A binder for this site on the Pseudomonas antitoxin Xre/MbcA/ParS toxin-binding domain-containing protein has a mixed surface to satisfy. Helices present greasy and aromatic side chains, while nearby loops offer acids, an arginine and exposed backbone. The binder must cover the nonpolar parts without leaving buried polar groups short of partners.

The target sequence is: MKKQDIRNTIDRQPSKVFFDALAVWPDSVAATDLINRRLEVSFYHDLALLFGLTSKSLFALLGIPASAQRRWAKSGQLTVGESDYAYRQALAMRDALALFEGDKEGTITWLNQPNRALDQVPPVSLLSTFAGMGILEALIWKIENGVNL

The binder is a nanobody of 125 residues, which starts as: QVQLVESGGGSVQAGGSLRLSCAASGSTSSIKMVGWFRQAPGKEREGVAALVIKAYAIYYANSVKGRFTVSLDNAKNTVYLQMNSLKPEDTALYYCAAGERRRVSGLRPSLFDYWGQGTQVTVSA

Numbering runs sequentially along each chain and follows no antibody scheme. All structures and outcomes here come from computation, not from experiment. Each trial is compared with the parent sequence, meaning the best design up to that point.

## Trial 1: Y56->G

Y56, in the nanobody's CDR2 loop, rests against the target's R116. Swapping it for glycine is predicted to impair binding severely, and the parent sequence stays. The variant cannot be placed reliably on the target. An aromatic ring can lie along an arginine side chain, and glycine probably forfeits that support while also loosening the loop.

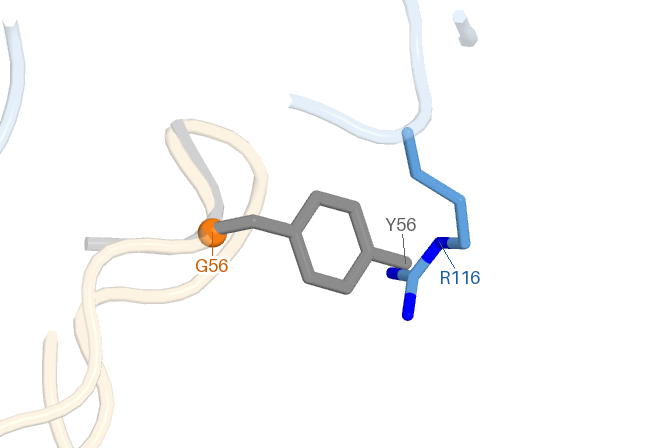
Y56->G is shown near target R116, with the old side chain gray, the new one orange and target residues blue, as in all the close-ups. The close-ups each come from a single predicted structure, whose polar contacts are dashed; the text goes by what most predictions agree on, which may be fewer bonds.

## Trial 2: I58->L

I58 in CDR2 hydrogen-bonds through its backbone to the target's Q113. The leucine variant is a far better predicted binder and becomes the parent sequence. L58 makes the same bond, so the contacts do not explain the gain. Leucine branches farther from the backbone than isoleucine, which may suit the local conformation.

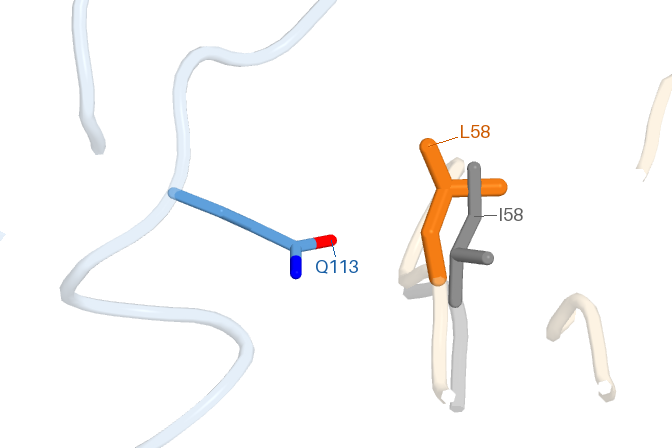
I58->L is shown with target Q113.

## Trial 3: Y59->Q

Y59 in CDR2 lies against G106 and T109 on a target helix and hydrogen-bonds to the G106 backbone. With glutamine here, the design is far inferior by the score and is dropped. Q59 holds no lasting contact, although the binder's A55 now touches target F100 and its Y56 reaches target A117. A glycine leaves a flat spot on a helix, and a rigid ring probably covers it better than a flexible amide can.

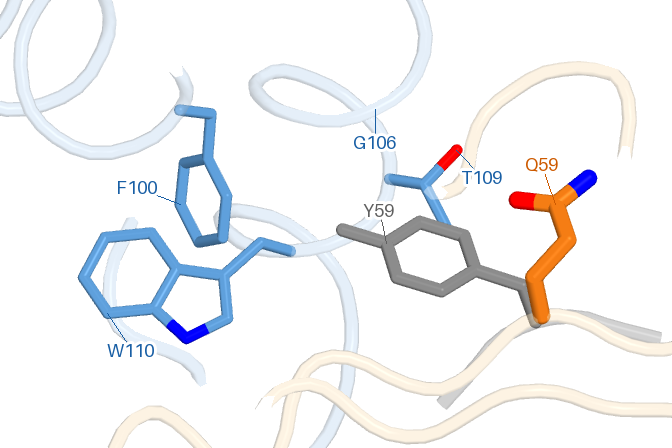
Y59->Q is shown with target F100, G106, T109 and W110.

## Trial 4: A57->G

The CDR2 residue A57 sits against the target's aromatic F100 and W110. Removing its methyl group is predicted to boost binding, so G57 joins L58 in the parent sequence. The glycine only grazes target W110 and Q113, while the binder's Y56 gains contact with target A117. Less bulk or more backbone freedom may let the neighbouring residues settle more comfortably.

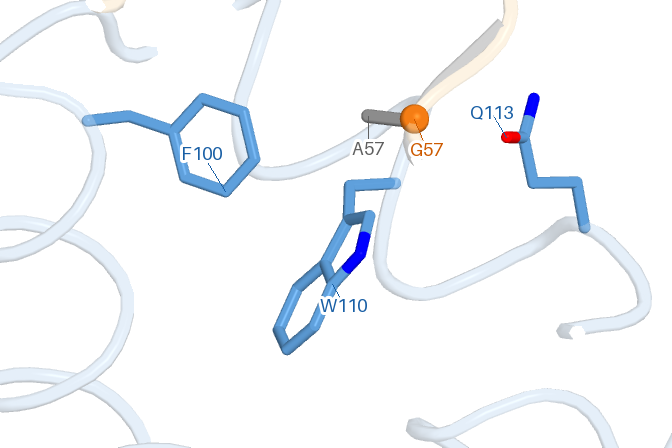
A57->G is shown with target F100, W110 and Q113.

## Trial 5: V52->A

V52 in CDR2 leans on the ring of target F100. Trimming it to alanine gives a much poorer predicted binder, which is set aside. A52 still touches F100, but R102 in the binder's CDR3 loses its backbone hydrogen bond to target E101. Valine's bulk may both fill the space beside F100 and help hold CDR3 in position.

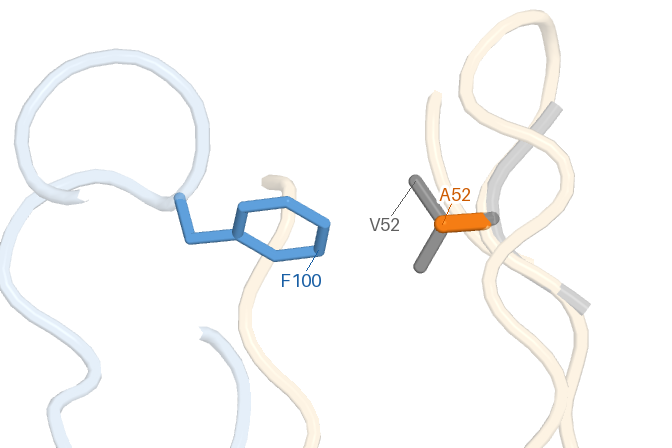
V52->A is shown with target F100.

## Trial 6: K54->R

In the parent sequence, K54 of CDR2 brushes the target's I143, G146 and L149. Arginine leaves predicted binding essentially unchanged, and lysine stays. R54 makes firmer contact with G146, to no evident benefit. The two long, positive side chains seem interchangeable here.

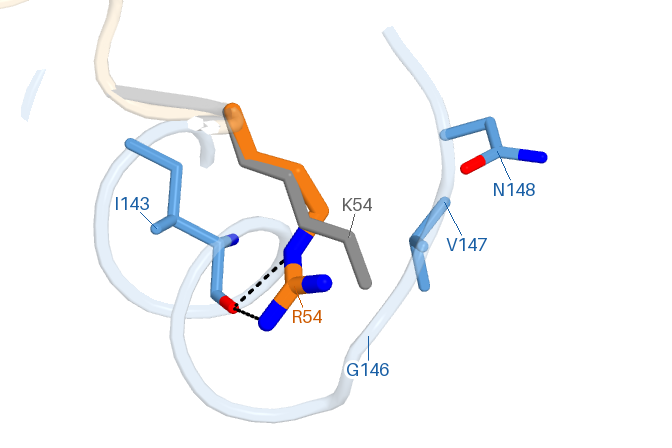
K54->R is shown with target I143, G146, V147 and N148.

## Trial 7: A55->I

A55 in CDR2 nestles against target W110 and I143, and its backbone hydrogen-bonds to W110 and N115. Isoleucine is predicted to diminish binding and is not kept. I55 retains these interactions and also reaches target L99 and F100. More hydrophobic contact is therefore no guarantee of improvement, perhaps because a branched side chain crowds the pocket or strains the backbone.

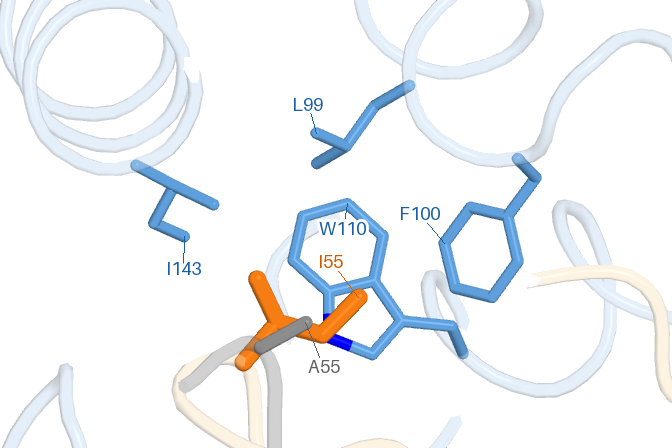
A55->I is shown with target L99, F100, W110 and I143.

## Trial 8: R103->K

R103 in CDR3 lies along target E101 and hydrogen-bonds to its backbone. By the score, the lysine variant is about level with the parent sequence, which is retained. K103 still touches E101 but lacks the hydrogen bond. That bond appears dispensable, at least when a long, positive side chain remains beside the acid.

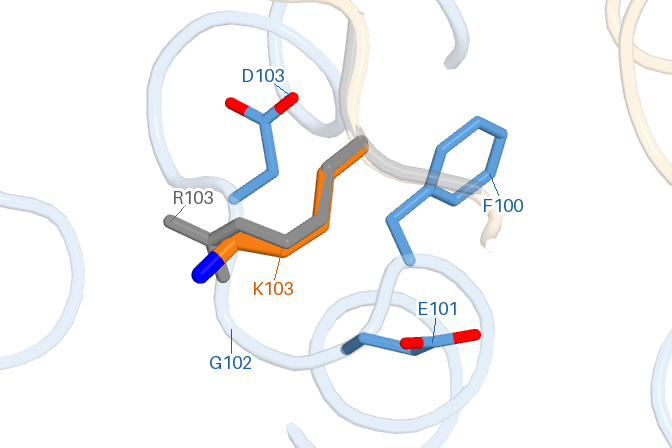
R103->K is shown with target F100, E101, G102 and D103.

## Trial 9: A55->G

This swap removes the methyl group that the binder's A55 sets against target W110 and I143. The result is far inferior by the score, so alanine stays. No dependable binding arrangement emerges. Taken with the isoleucine trial, this suggests a snug fit for a methyl group, with glycine leaving a gap or making the hydrogen-bonded backbone too mobile.

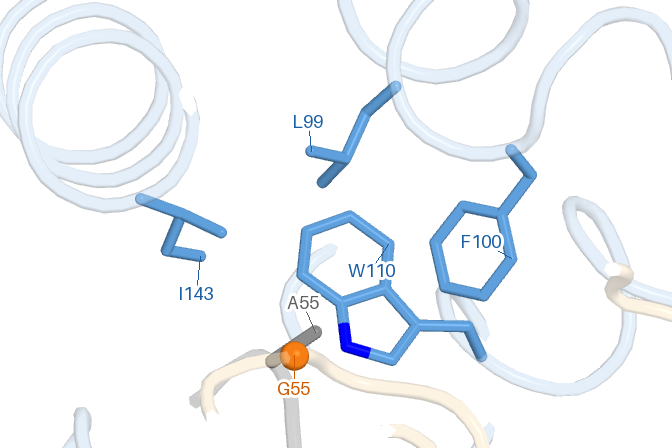
A55->G is shown laid onto the earlier design's pose, with target L99, F100, W110 and I143.

## Trial 10: L58->S

The binder's L58 meets the target through its backbone hydrogen bond to Q113. Serine makes a poorer predicted binder, and leucine remains. S58 preserves the bond, so again the contacts offer no explanation. Leucine's nonpolar bulk and shape may support the nanobody's own structure.

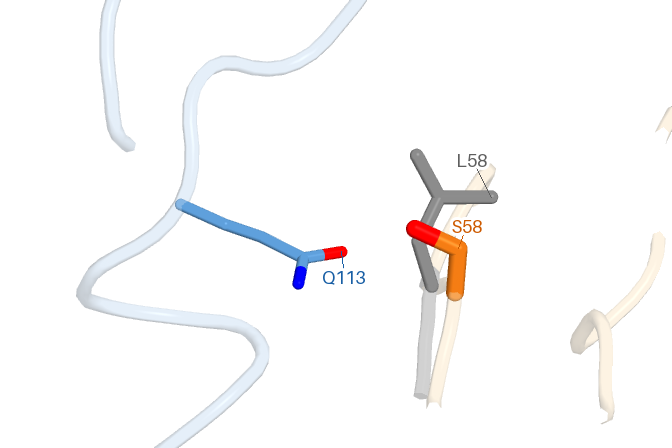
L58->S is shown with target Q113.

## Trial 11: K32->S

K32 in CDR1 has only a glancing contact with target E101. Replacing it with serine is predicted to diminish binding sharply, and the swap is discarded. The model no longer finds a convincing placement for the nanobody. Charges attract without close contact, so the lysine may contribute more beside this acidic loop than its light touch suggests.

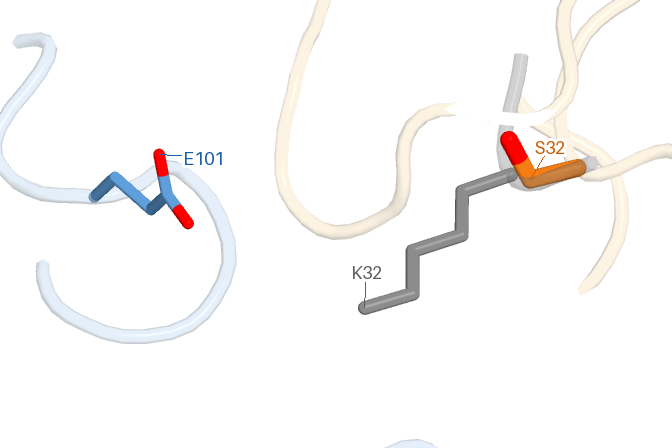
K32->S is shown with target E101.

## Trial 12: A55->I + R102->W

The binder's A55 sits against target W110 and I143. R102 in CDR3 lies across target L99 and F100, hydrogen-bonds to the L99 backbone and uses its own backbone to bond with E101. Together the swaps are predicted to impair binding severely, and neither is kept. The complex has no trustworthy pose. A55->I alone costs less, so R102->W probably adds to the damage, though it is not tested separately. Tryptophan lacks arginine's charge and flexible reach.

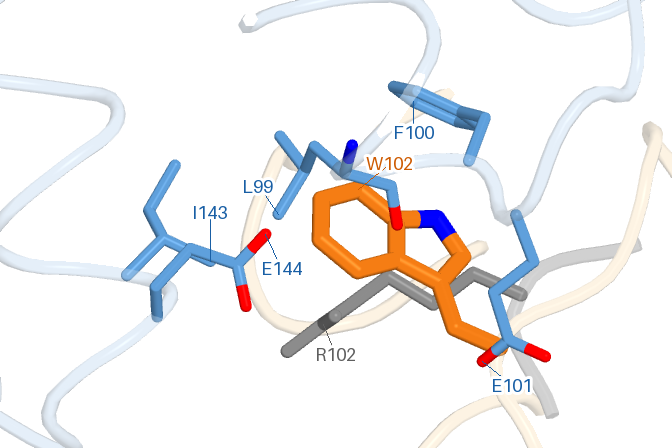
R102->W is shown laid onto the earlier design's pose, with target L99, F100, E101, I143 and E144.

## Trial 13: S105->K

S105 in CDR3 hydrogen-bonds to target D103 through both its backbone and its hydroxyl. The lysine variant is a far poorer predicted binder, leaving the parent sequence as it is. Its position on the target is unresolved. A positive charge might seem apt near an aspartate, but lysine is probably too long to replace a hydroxyl that bonds at close range.

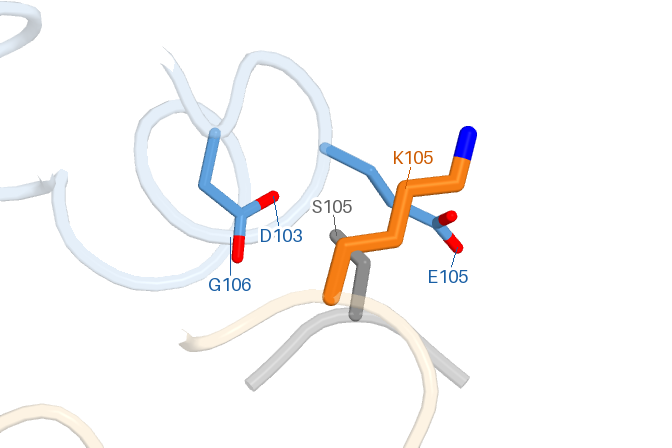
S105->K is shown laid onto the earlier design's pose, with target D103, E105 and G106.

## Trial 14: K54->R + Y56->W

In CDR2, K54 lightly touches target I143, G146 and L149, while Y56 rests on target R116 and A117. The double variant is superior by the score, and both swaps enter the parent sequence. R54 lies against I143 and G146, and W56 against R116. Because K54->R alone makes no real difference, the tryptophan is the likelier source of the gain, though the two may cooperate. Its broader ring could offer the target's arginine a better surface for a cation–π interaction.

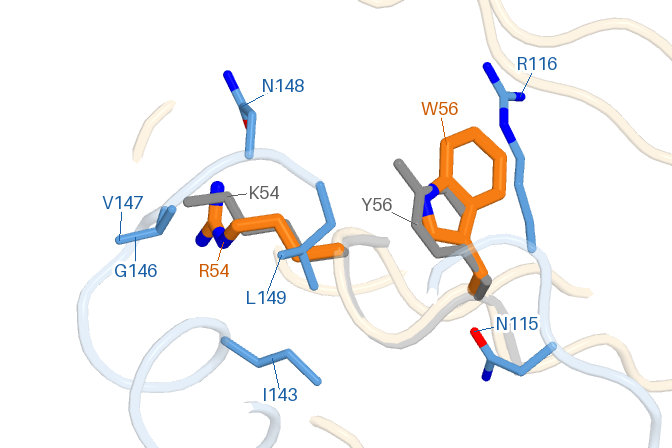
Y56->W and K54->R are shown with target N115, R116, I143, G146, V147, N148 and L149.

## Trial 15: L58->I + S105->T

The binder's L58 bonds through its backbone to target Q113, and its S105 bonds to target D103 and touches E105. This pair is predicted to impair binding and is not carried forward. All those contacts persist, and T105 adds a hydrogen bond to the backbone of target G106. The return to isoleucine is a plausible cause, since it reverses an earlier gain, but the effect of threonine alone is unknown.

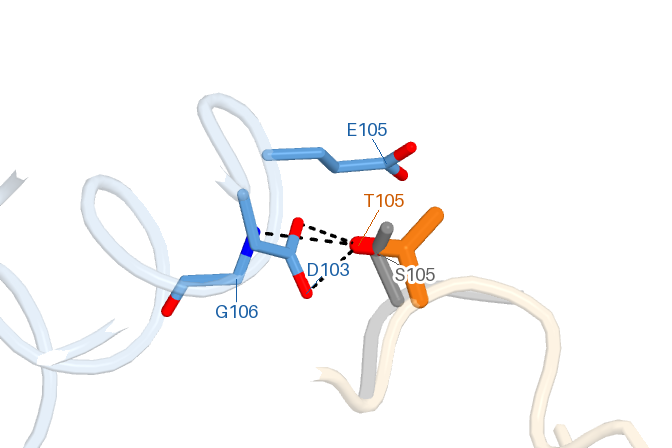
S105->T is shown with target D103, E105 and G106.

## Trial 16: R54->T + G57->M

R54 in CDR2 contacts target I143 and G146, and the nearby G57 skims target W110 and Q113. The combined swaps yield a design that is far inferior by the score, so the parent sequence stands. T54 makes only faint contact with I143 and L149, while M57 presses against F100, G106 and W110. The binder's A55 gains target F100, but its Y59 leaves G106 and T109 and instead touches and hydrogen-bonds to E105. Methionine may be displacing the tyrosine, although the threonine could share the blame.

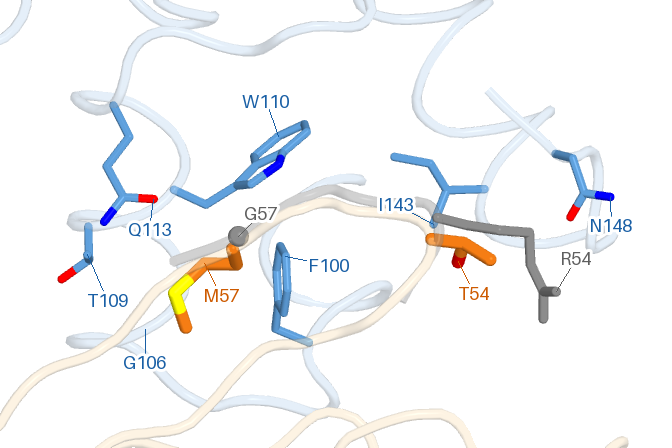
G57->M and R54->T are shown with target F100, G106, T109, W110, Q113, I143 and N148.

## What the target asks of a binder

The best design overall comes from trial 14 and carries K54->R + Y56->W + G57 in place of A57 + I58->L. It is a far better predicted binder than the starting nanobody and has a confidently modelled interface, in which the binder's K32 forms a salt bridge with target E101.

Its sequence is: QVQLVESGGGSVQAGGSLRLSCAASGSTSSIKMVGWFRQAPGKEREGVAALVIRAWGLYYANSVKGRFTVSLDNAKNTVYLQMNSLKPEDTALYYCAAGERRRVSGLRPSLFDYWGQGTQVTVSA

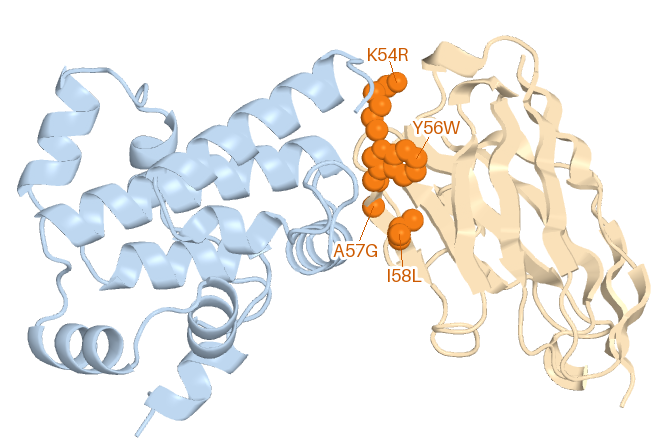
The whole final complex is shown with the target pale blue, the binder pale orange and the side chains that differ from the start as orange spheres.

The predictions favor a CDR2 closely fitted to the target's nonpolar patch, with valine at binder position 52 against F100, alanine at 55 against W110 and I143, and glycine at 57. Two aromatics flank this core: a large ring at 56, preferably tryptophan, for target R116, and tyrosine at 59 for target G106 and T109. Leucine is preferred at 58 for reasons the contacts do not reveal, and either lysine or arginine serves at 54.

Around the target's acidic E101 and D103, the predictions favor lysine at binder position 32, arginine at 102, either of these at 103, and a small hydroxyl side chain at 105. They argue against shrinking 52, 55 or 56, losing the ring at 59 or the charge at 32, and forcing bulk into 55, 105 and probably 57. On this surface, how well a side chain fits appears to matter more than how many target residues it touches.